The target, a universal stress protein, had this sequence: MKILLAIDGSDFSKVAIHELIKMTLSSNSEIHIINVYEVPKTTDLGLHTMGGRIGNYIEEIRSNAQKLGNKIVSEAFDKIKAENKALTITTSVVSGLPKSTIYEKAEDWGADLIVVGSQGHGALSRLVLGSVSQYLTTNAKCSVLIARDRNKK

The starting design, a 66-residue minibinder, had this one: SPYTMRAVYNPDTGRYVFIVYFSDSPVPLYIAPSPSGDDDDPEEIYRRARREAEEIVRRFEPRRRQ

In silico complex, binder last:
Amino acid sequence: MKILLAIDGSDFSKVAIHELIKMTLSSNSEIHIINVYEVPKTTDLGLHTMGGRIGNYIEEIRSNAQKLGNKIVSEAFDKIKAENKALTITTSVVSGLPKSTIYEKAEDWGADLIVVGSQGHGALSRLVLGSVSQYLTTNAKCSVLIARDRNKK
Amino acid sequence: SPYTMRAVYNPDTGRYVFIVYFSDSPVPLYIAPSPSGDDDDPEEIYRRARREAEEIVRRFEPRRRQ
């Protein structure tokens, strides 16, 4: 079974890790842990620069996001591996739009299940999901498991 | 039963989302099963989606060793 775990370091992601750990998985199961971060484009900043100062600022943002992303996936790896040492676990930290990048990784890797945390409001007759979770439940060609925080907001 | 399950159908995508309430947890899980193939029978689409959701839920049911 191939499981794509998508995390951003939020409390919702911590819940998703916890729920994944509770699952009974076969010893031949594989987990890929992905963190996706966004970096502003120069056009988004609305600045016309000579001398590359905007480029240095954007690279600092990217470097910090990559460093944070590496910490996020490493901590998740350690938690999951501690609970099931037989699992094959791989990680990636990728710049892009979260919903499309997670979708494309699931397709390219051949995920059987995507696991995400979601901000969600328990509307009585309706499910209200965060943007990533709603996109995946609409578009993903595999199953999607959505974990929510116990703390209602 | 150790859980209850409620189905929410999206007619625009033809997909179900199952809201799963475990008896020992105050917070539900949400499961969107993989889309069915080219099956026009609405009842068969539901049964396959529900079966897949139940398969995922079974992975959360610890079994005692004998």

The site was an exposed strand edge on the target, running from S143 to D149, together with a neighbouring patch formed by E19, K22, M23 and T24. The binder laid its third strand along that edge, with Y30 and A32 making backbone hydrogen bonds to target I146 and V144. Its helix brought R59 and F60 against the patch, and its second strand reached the target's backbone through R15.

The structures and binding effects described here are plausible, but all were computed and none was measured. Each step mutated the template, meaning the best design up to that point.

## Step 1: Y21I

Y21I left computed binding about where it was, and the starting design remained the template. Neither tyrosine nor isoleucine at this position in the binder's second strand made a lasting contact with the target. Binder V27 lost its packing against target R148 and D149, apparently at little cost.

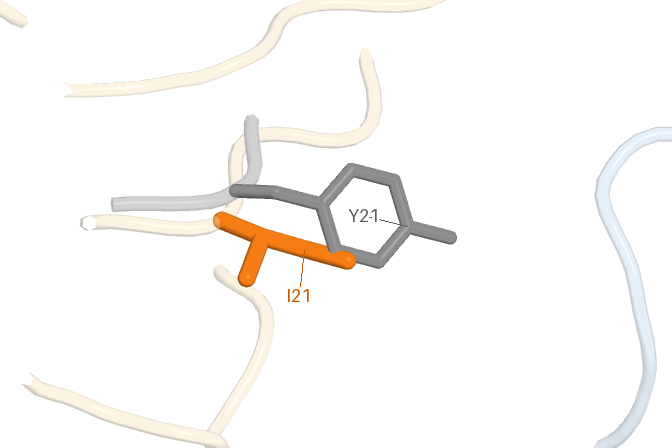
Y21I, with no target residue near enough to draw; close-ups show the old side chain in gray, the new one in orange and target residues in blue. Each close-up shows one of several predicted models, with close polar atoms joined by dashes; the text follows the consensus of the predictions, so the two can differ.

## Step 2: L29V+A32M

With L29V+A32M, computed binding went down sharply. In the binder's pairing strand, L29 had rested against target E19, L145 and A147, and A32 against target T137. The variant could not be placed reliably. Valine may have been too short or methionine too long, but the two effects could not be separated.

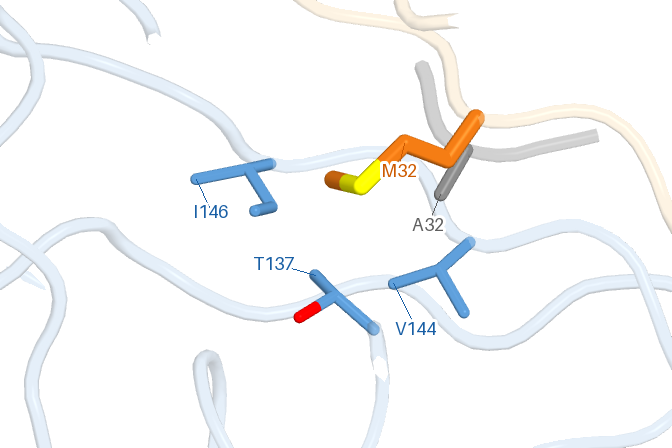
A32M with target T137, V144 and I146.

## Step 3: A32I+F60L

A32I+F60L also sent computed binding far down. It enlarged the alanine beside target T137 while removing the aromatic ring that had covered target E19, K22, M23 and L145. No dependable model of the complex emerged, so there were no new contacts to show whether one mutation or the combination was responsible.

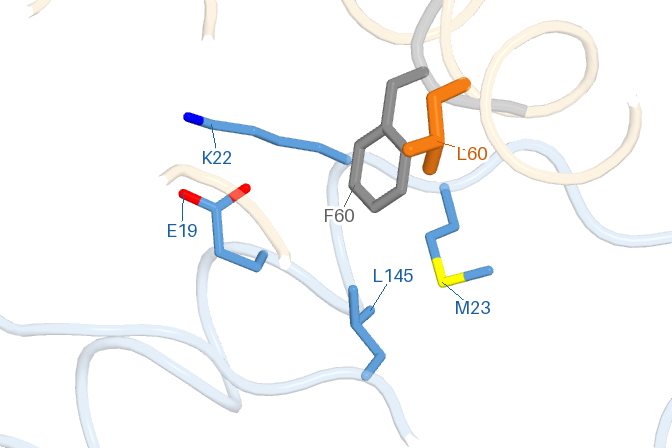
F60L laid onto the template's pose, with target E19, K22, M23 and L145.

## Step 4: R59H

Computed binding held steady with R59H, which was not kept. Like the arginine, histidine in this helix position lay against target M23 and made a backbone-to-backbone hydrogen bond with target T24, and it also touched target M1. The arginine's charge therefore seemed dispensable.

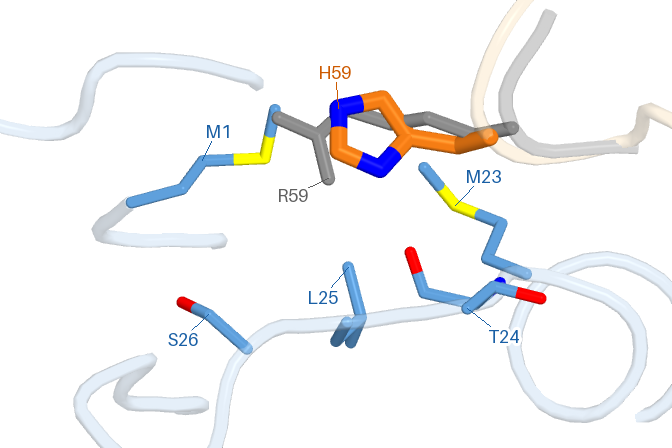
R59H beside target M1, M23 and T24.

## Step 5: I31T+F60V

I31T+F60V brought computed binding down a long way. Both original residues had packed against target L145, one from the binder's strand and one from its helix. A polar threonine and a small valine probably left too little hydrophobic cover for that leucine, although the variant's placement was too uncertain to confirm it.

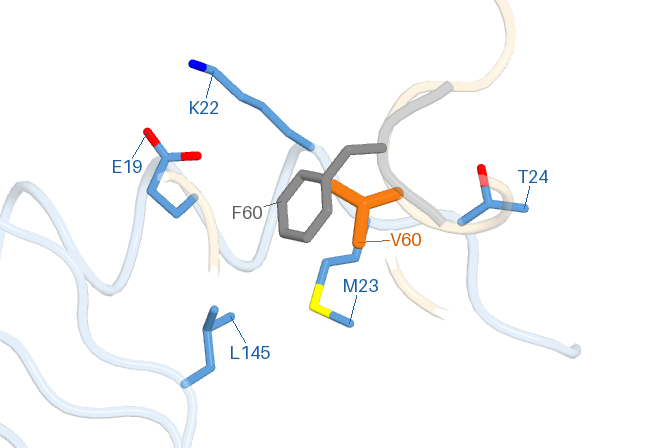
F60V laid onto the template's pose, with target E19, K22, M23 and L145.

## Step 6: R15G+A32P

Computed binding went down steeply with R15G+A32P. Glycine lost the arginine's hydrogen bonds to the backbone of target A140 and C142. Proline, which has no amide hydrogen to donate, no longer paired with target V144 and lay against target K141, C142 and S143 as the binder shifted. Either lost anchor could have contributed.

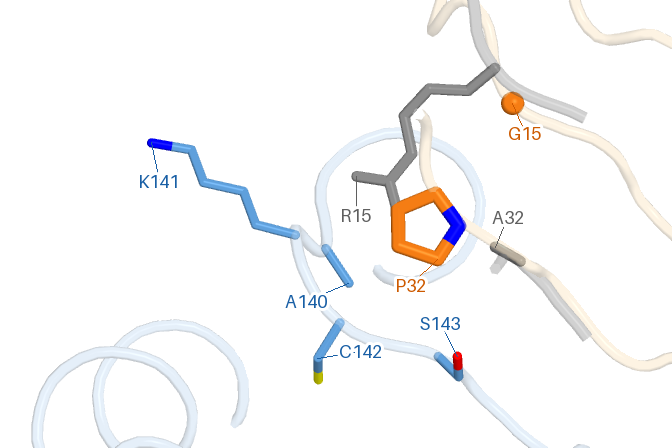
R15G+A32P, with the old binder laid onto the new pose beside target A140 to S143.

## Step 7: S34E

S34E alone drove computed binding far down. The serine, in the loop after the binder's pairing strand, had sat against target C142 and hydrogen-bonded through its backbone to target S143. The variant found no convincing position, and I suspect that a long, charged side chain fitted poorly so close to the target.

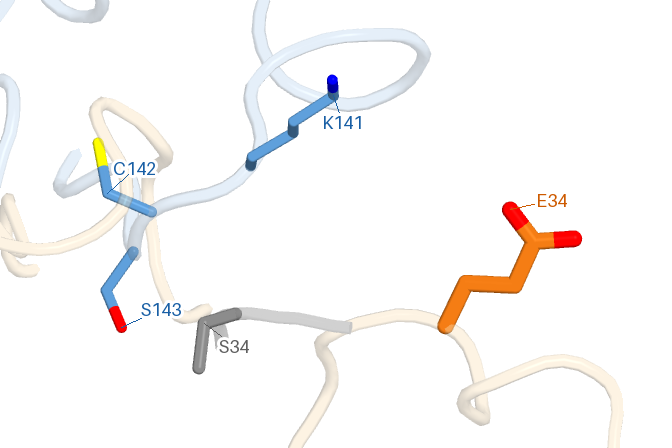
S34E laid onto the template's pose, with target K141, C142 and S143.

## Step 8: I56V

After I56V, computed binding was down by a wide margin. The isoleucine had only grazed target L113 and S143, valine made no lasting contact, and binder V27 came away from target D149. These small changes hardly explained so large a drop. Valine may have given the binder's helix less support.

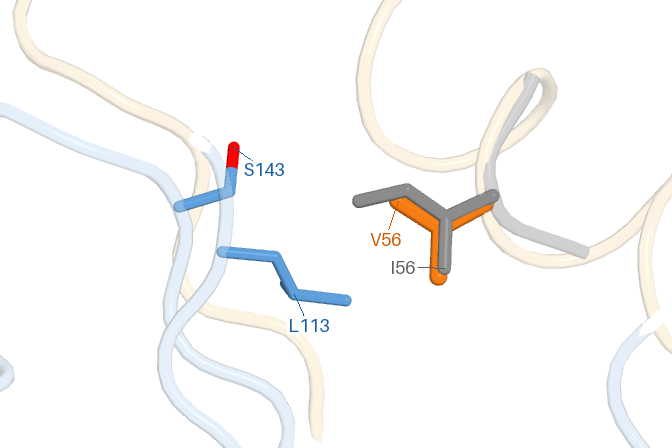
I56V near target L113 and S143.

## Step 9: S25D+S34P

Computed binding went up with S25D+S34P, and this variant became the template. Proline packed against target C142 and S143, and its ring may have stiffened the binder's loop. The aspartate brought a negative charge just within reach of target K22, where serine had made no steady contact. Either could have supplied the gain, which came despite the loss of hydrogen bonds from binder S34 and E52 to target S143.

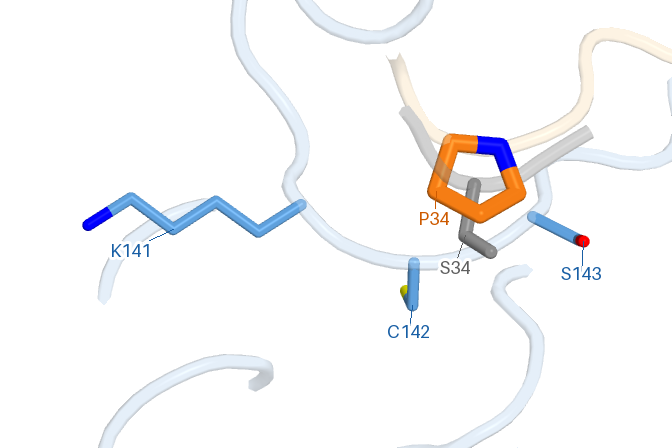
S34P with target K141, C142 and S143.

## Step 10: R59S

R59S made no real difference to computed binding and was set aside. Serine gave up the contact with target M1 and some hydrogen bonding to target T24, yet kept the backbone pairing with T24 and the packing on target M23. Those were probably the interactions that mattered here.

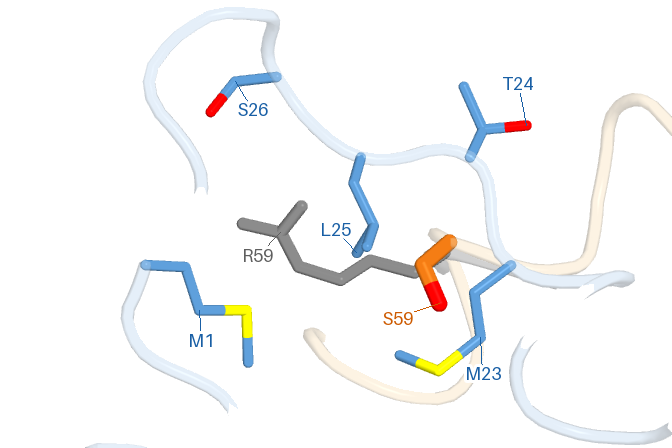
R59S beside target M1, M23 and T24.

## Step 11: D25S+F60M

D25S+F60M took computed binding down. Restoring the serine removed a glancing contact with target K22, while methionine touched target E19 and M23 but lost the phenylalanine's hold on K22 and L145. A flexible chain may have filled this patch less well than the ring, though the reversion could have shared the blame.

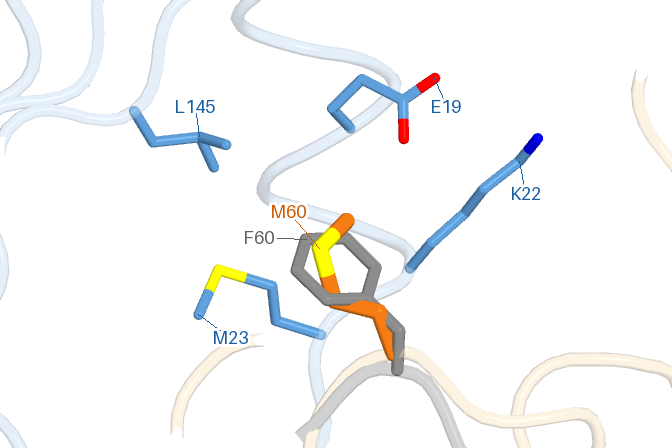
F60M among target E19, K22, M23 and L145.

## Step 12: A32K+R63L

Computed binding went far down with A32K+R63L, and the complex could not be modelled with confidence. Binder R63 had only brushed the target around K22 and M23, whereas A32 sat in the strand pairing against target T137. Burying a lysine's charge there seemed the likelier problem, but it was not tested alone.

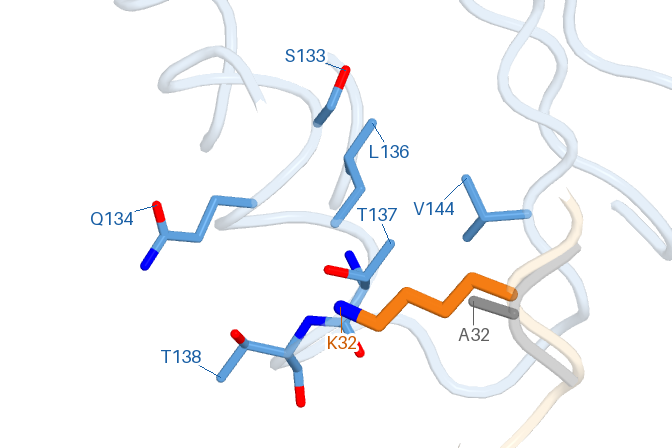
A32K laid onto the template's pose, with target residues including L136, T137 and V144.

## Step 13: R15Q+R59Q

With R15Q+R59Q, computed binding went down. Binder Q15 still hydrogen-bonded to the backbone of target T137, but lost the arginine's packing there and its bond to target A140. Binder Y30 also left target L129. Since Q59 kept the contacts that had sufficed for histidine and serine, the shorter reach at binder position 15 was the more probable cause.

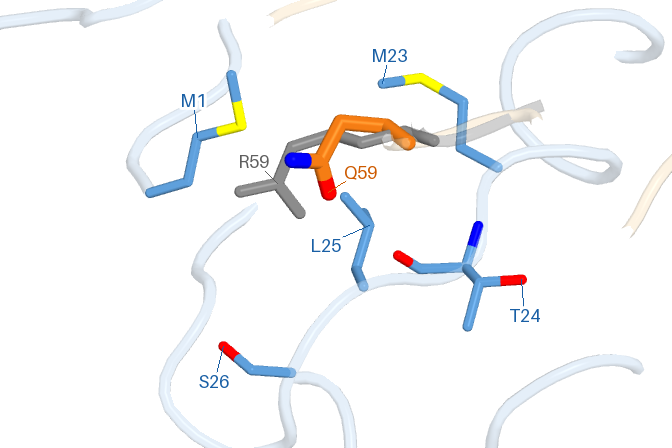
R59Q beside target M1, M23 and T24.

## Step 14: Y30N

Y30N pulled computed binding down heavily and left the binder without a reliable placement. The tyrosine had spread across target L127, L129, I146 and R148, also hydrogen-bonding to that arginine. Asparagine could in principle still pair with the backbone of target I146, so the loss pointed to the ring's broad hydrophobic surface.

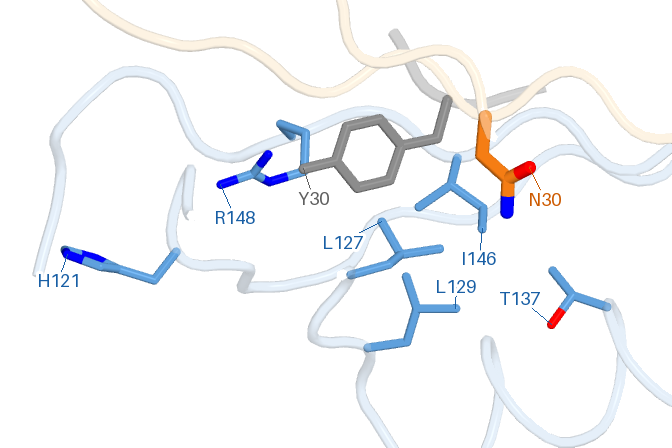
Y30N laid onto the template's pose, with target L127, L129, I146 and R148.

## Step 15: I31M+E61L

Computed binding went down a great deal with I31M+E61L. Methionine kept the isoleucine's contact with target L145, and the new leucine joined it, although the glutamate had made no steady contact. Binder F60 meanwhile took over the backbone bond to target T24 from binder R59. The added hydrophobic side chain may have drawn the helix out of register.

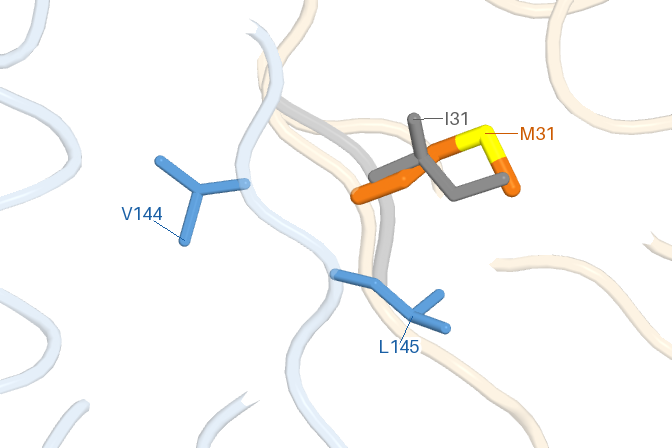
I31M with target V144 and L145.

## Step 16: F60V

On its own, F60V moved computed binding down. Valine still touched target M23 but no longer reached target K22 or L145, and binder R59 lost a hydrogen bond to target T24. This suggested that position 60 needed enough reach to bridge the target's helical patch and its strand.

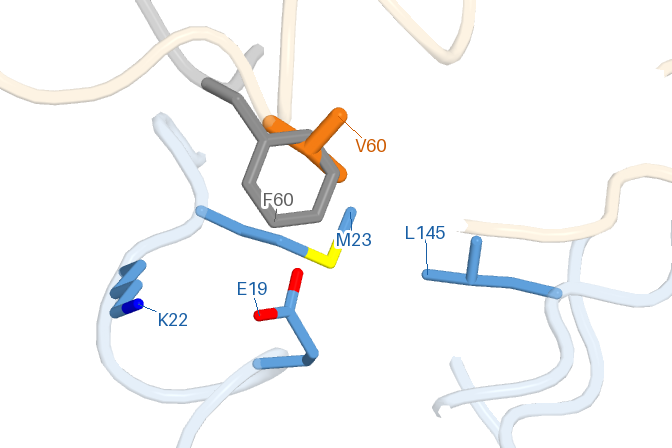
F60V among target E19, K22, M23 and L145.

## Step 17: P28T

P28T sent computed binding up and was carried into the template. The proline had scarcely met target R148, whereas threonine paired with its backbone and hydrogen-bonded to target R150. Binder D25 and P26 gained backbone hydrogen bonds to R150 too, and P26 packed against target N151. Freeing the backbone amide probably let the strand pairing run further, outweighing lost contacts with target M1, E19 and T138.

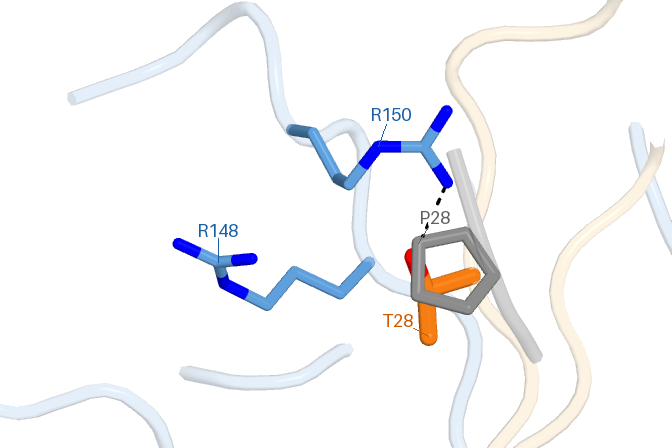
P28T with target R148 and R150.

## Step 18: F60L+P62E

Computed binding was essentially unchanged by F60L+P62E, so the template stood. Leucine lost target E19 but still spanned target K22, M23 and L145, and glutamate turned the proline's faint contact with target T24 into a hydrogen bond. Leucine thus seemed adequate here, although the new bond may have masked a cost.

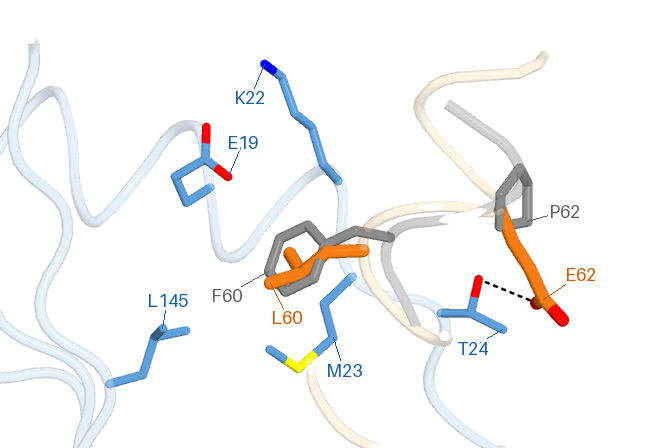
F60L+P62E with target E19, K22, M23, T24 and L145.

## Step 19: A32I+I56L

A32I+I56L left computed binding level and was not adopted. Binder I32 kept the alanine's contacts and added packing on target V144 and I146, while binder L56 settled against target L113 and L145. Lost packing between binder R15 and target T137, and between binder Y30 and target L129, may have offset this. Both mutations from step 3 had now been tolerated, so that collapse probably reflected their combination or the earlier template.

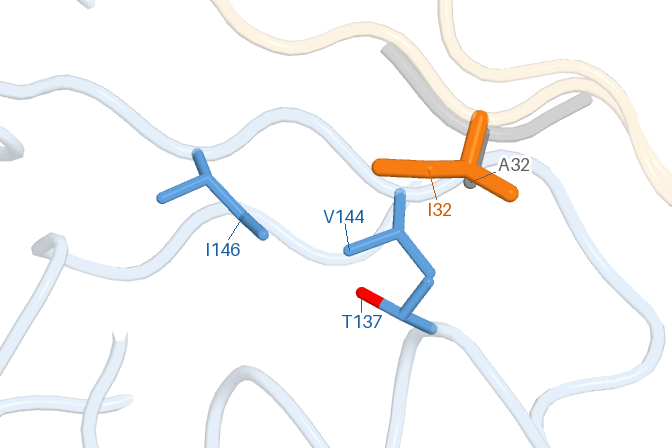
A32I with target T137, V144 and I146.

## The final design

The best design carried S25D+P28T+S34P, and its computed binding was far above that of the start: SPYTMRAVYNPDTGRYVFIVYFSDDPVTLYIAPPPSGDDDDPEEIYRRARREAEEIVRRFEPRRRQ

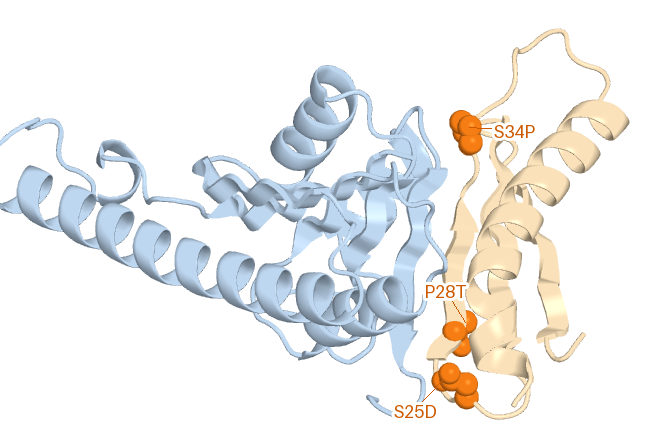
The final complex, with the target in pale blue, the binder in pale orange and the side chains of S25D+P28T+S34P as orange spheres.

## What this target wants

The predictions favored a binder strand paired along the target's edge, with binder positions 32, 30 and 28 bonded to the backbone of target V144, I146 and R148. Threonine at 28 was the one gain traced to a single mutation. On that binder strand, the best design kept an aromatic ring at 30, hydrophobic residues at 29 and 31 against target L145, and alanine at 32, where isoleucine was tolerated alongside I56L. In the flanking binder loops, D25 and P34 were favored as a pair.

Elsewhere on the binder, the predictions favored arginine at 15 to reach the target's backbone, a hydrophobic residue larger than valine at 56, and a side chain at 60 that bridged target M23 and L145, as phenylalanine did, or leucine with P62E. Position 59 was permissive as long as its backbone stayed paired with target T24.

They argued most clearly against Y30N, S34E, I56V and F60V, and against proline at 28. Proline, lysine or methionine at 32, smaller residues at 29 and 31, and leucine at 61 also looked unfavorable, though that evidence came only from paired mutations.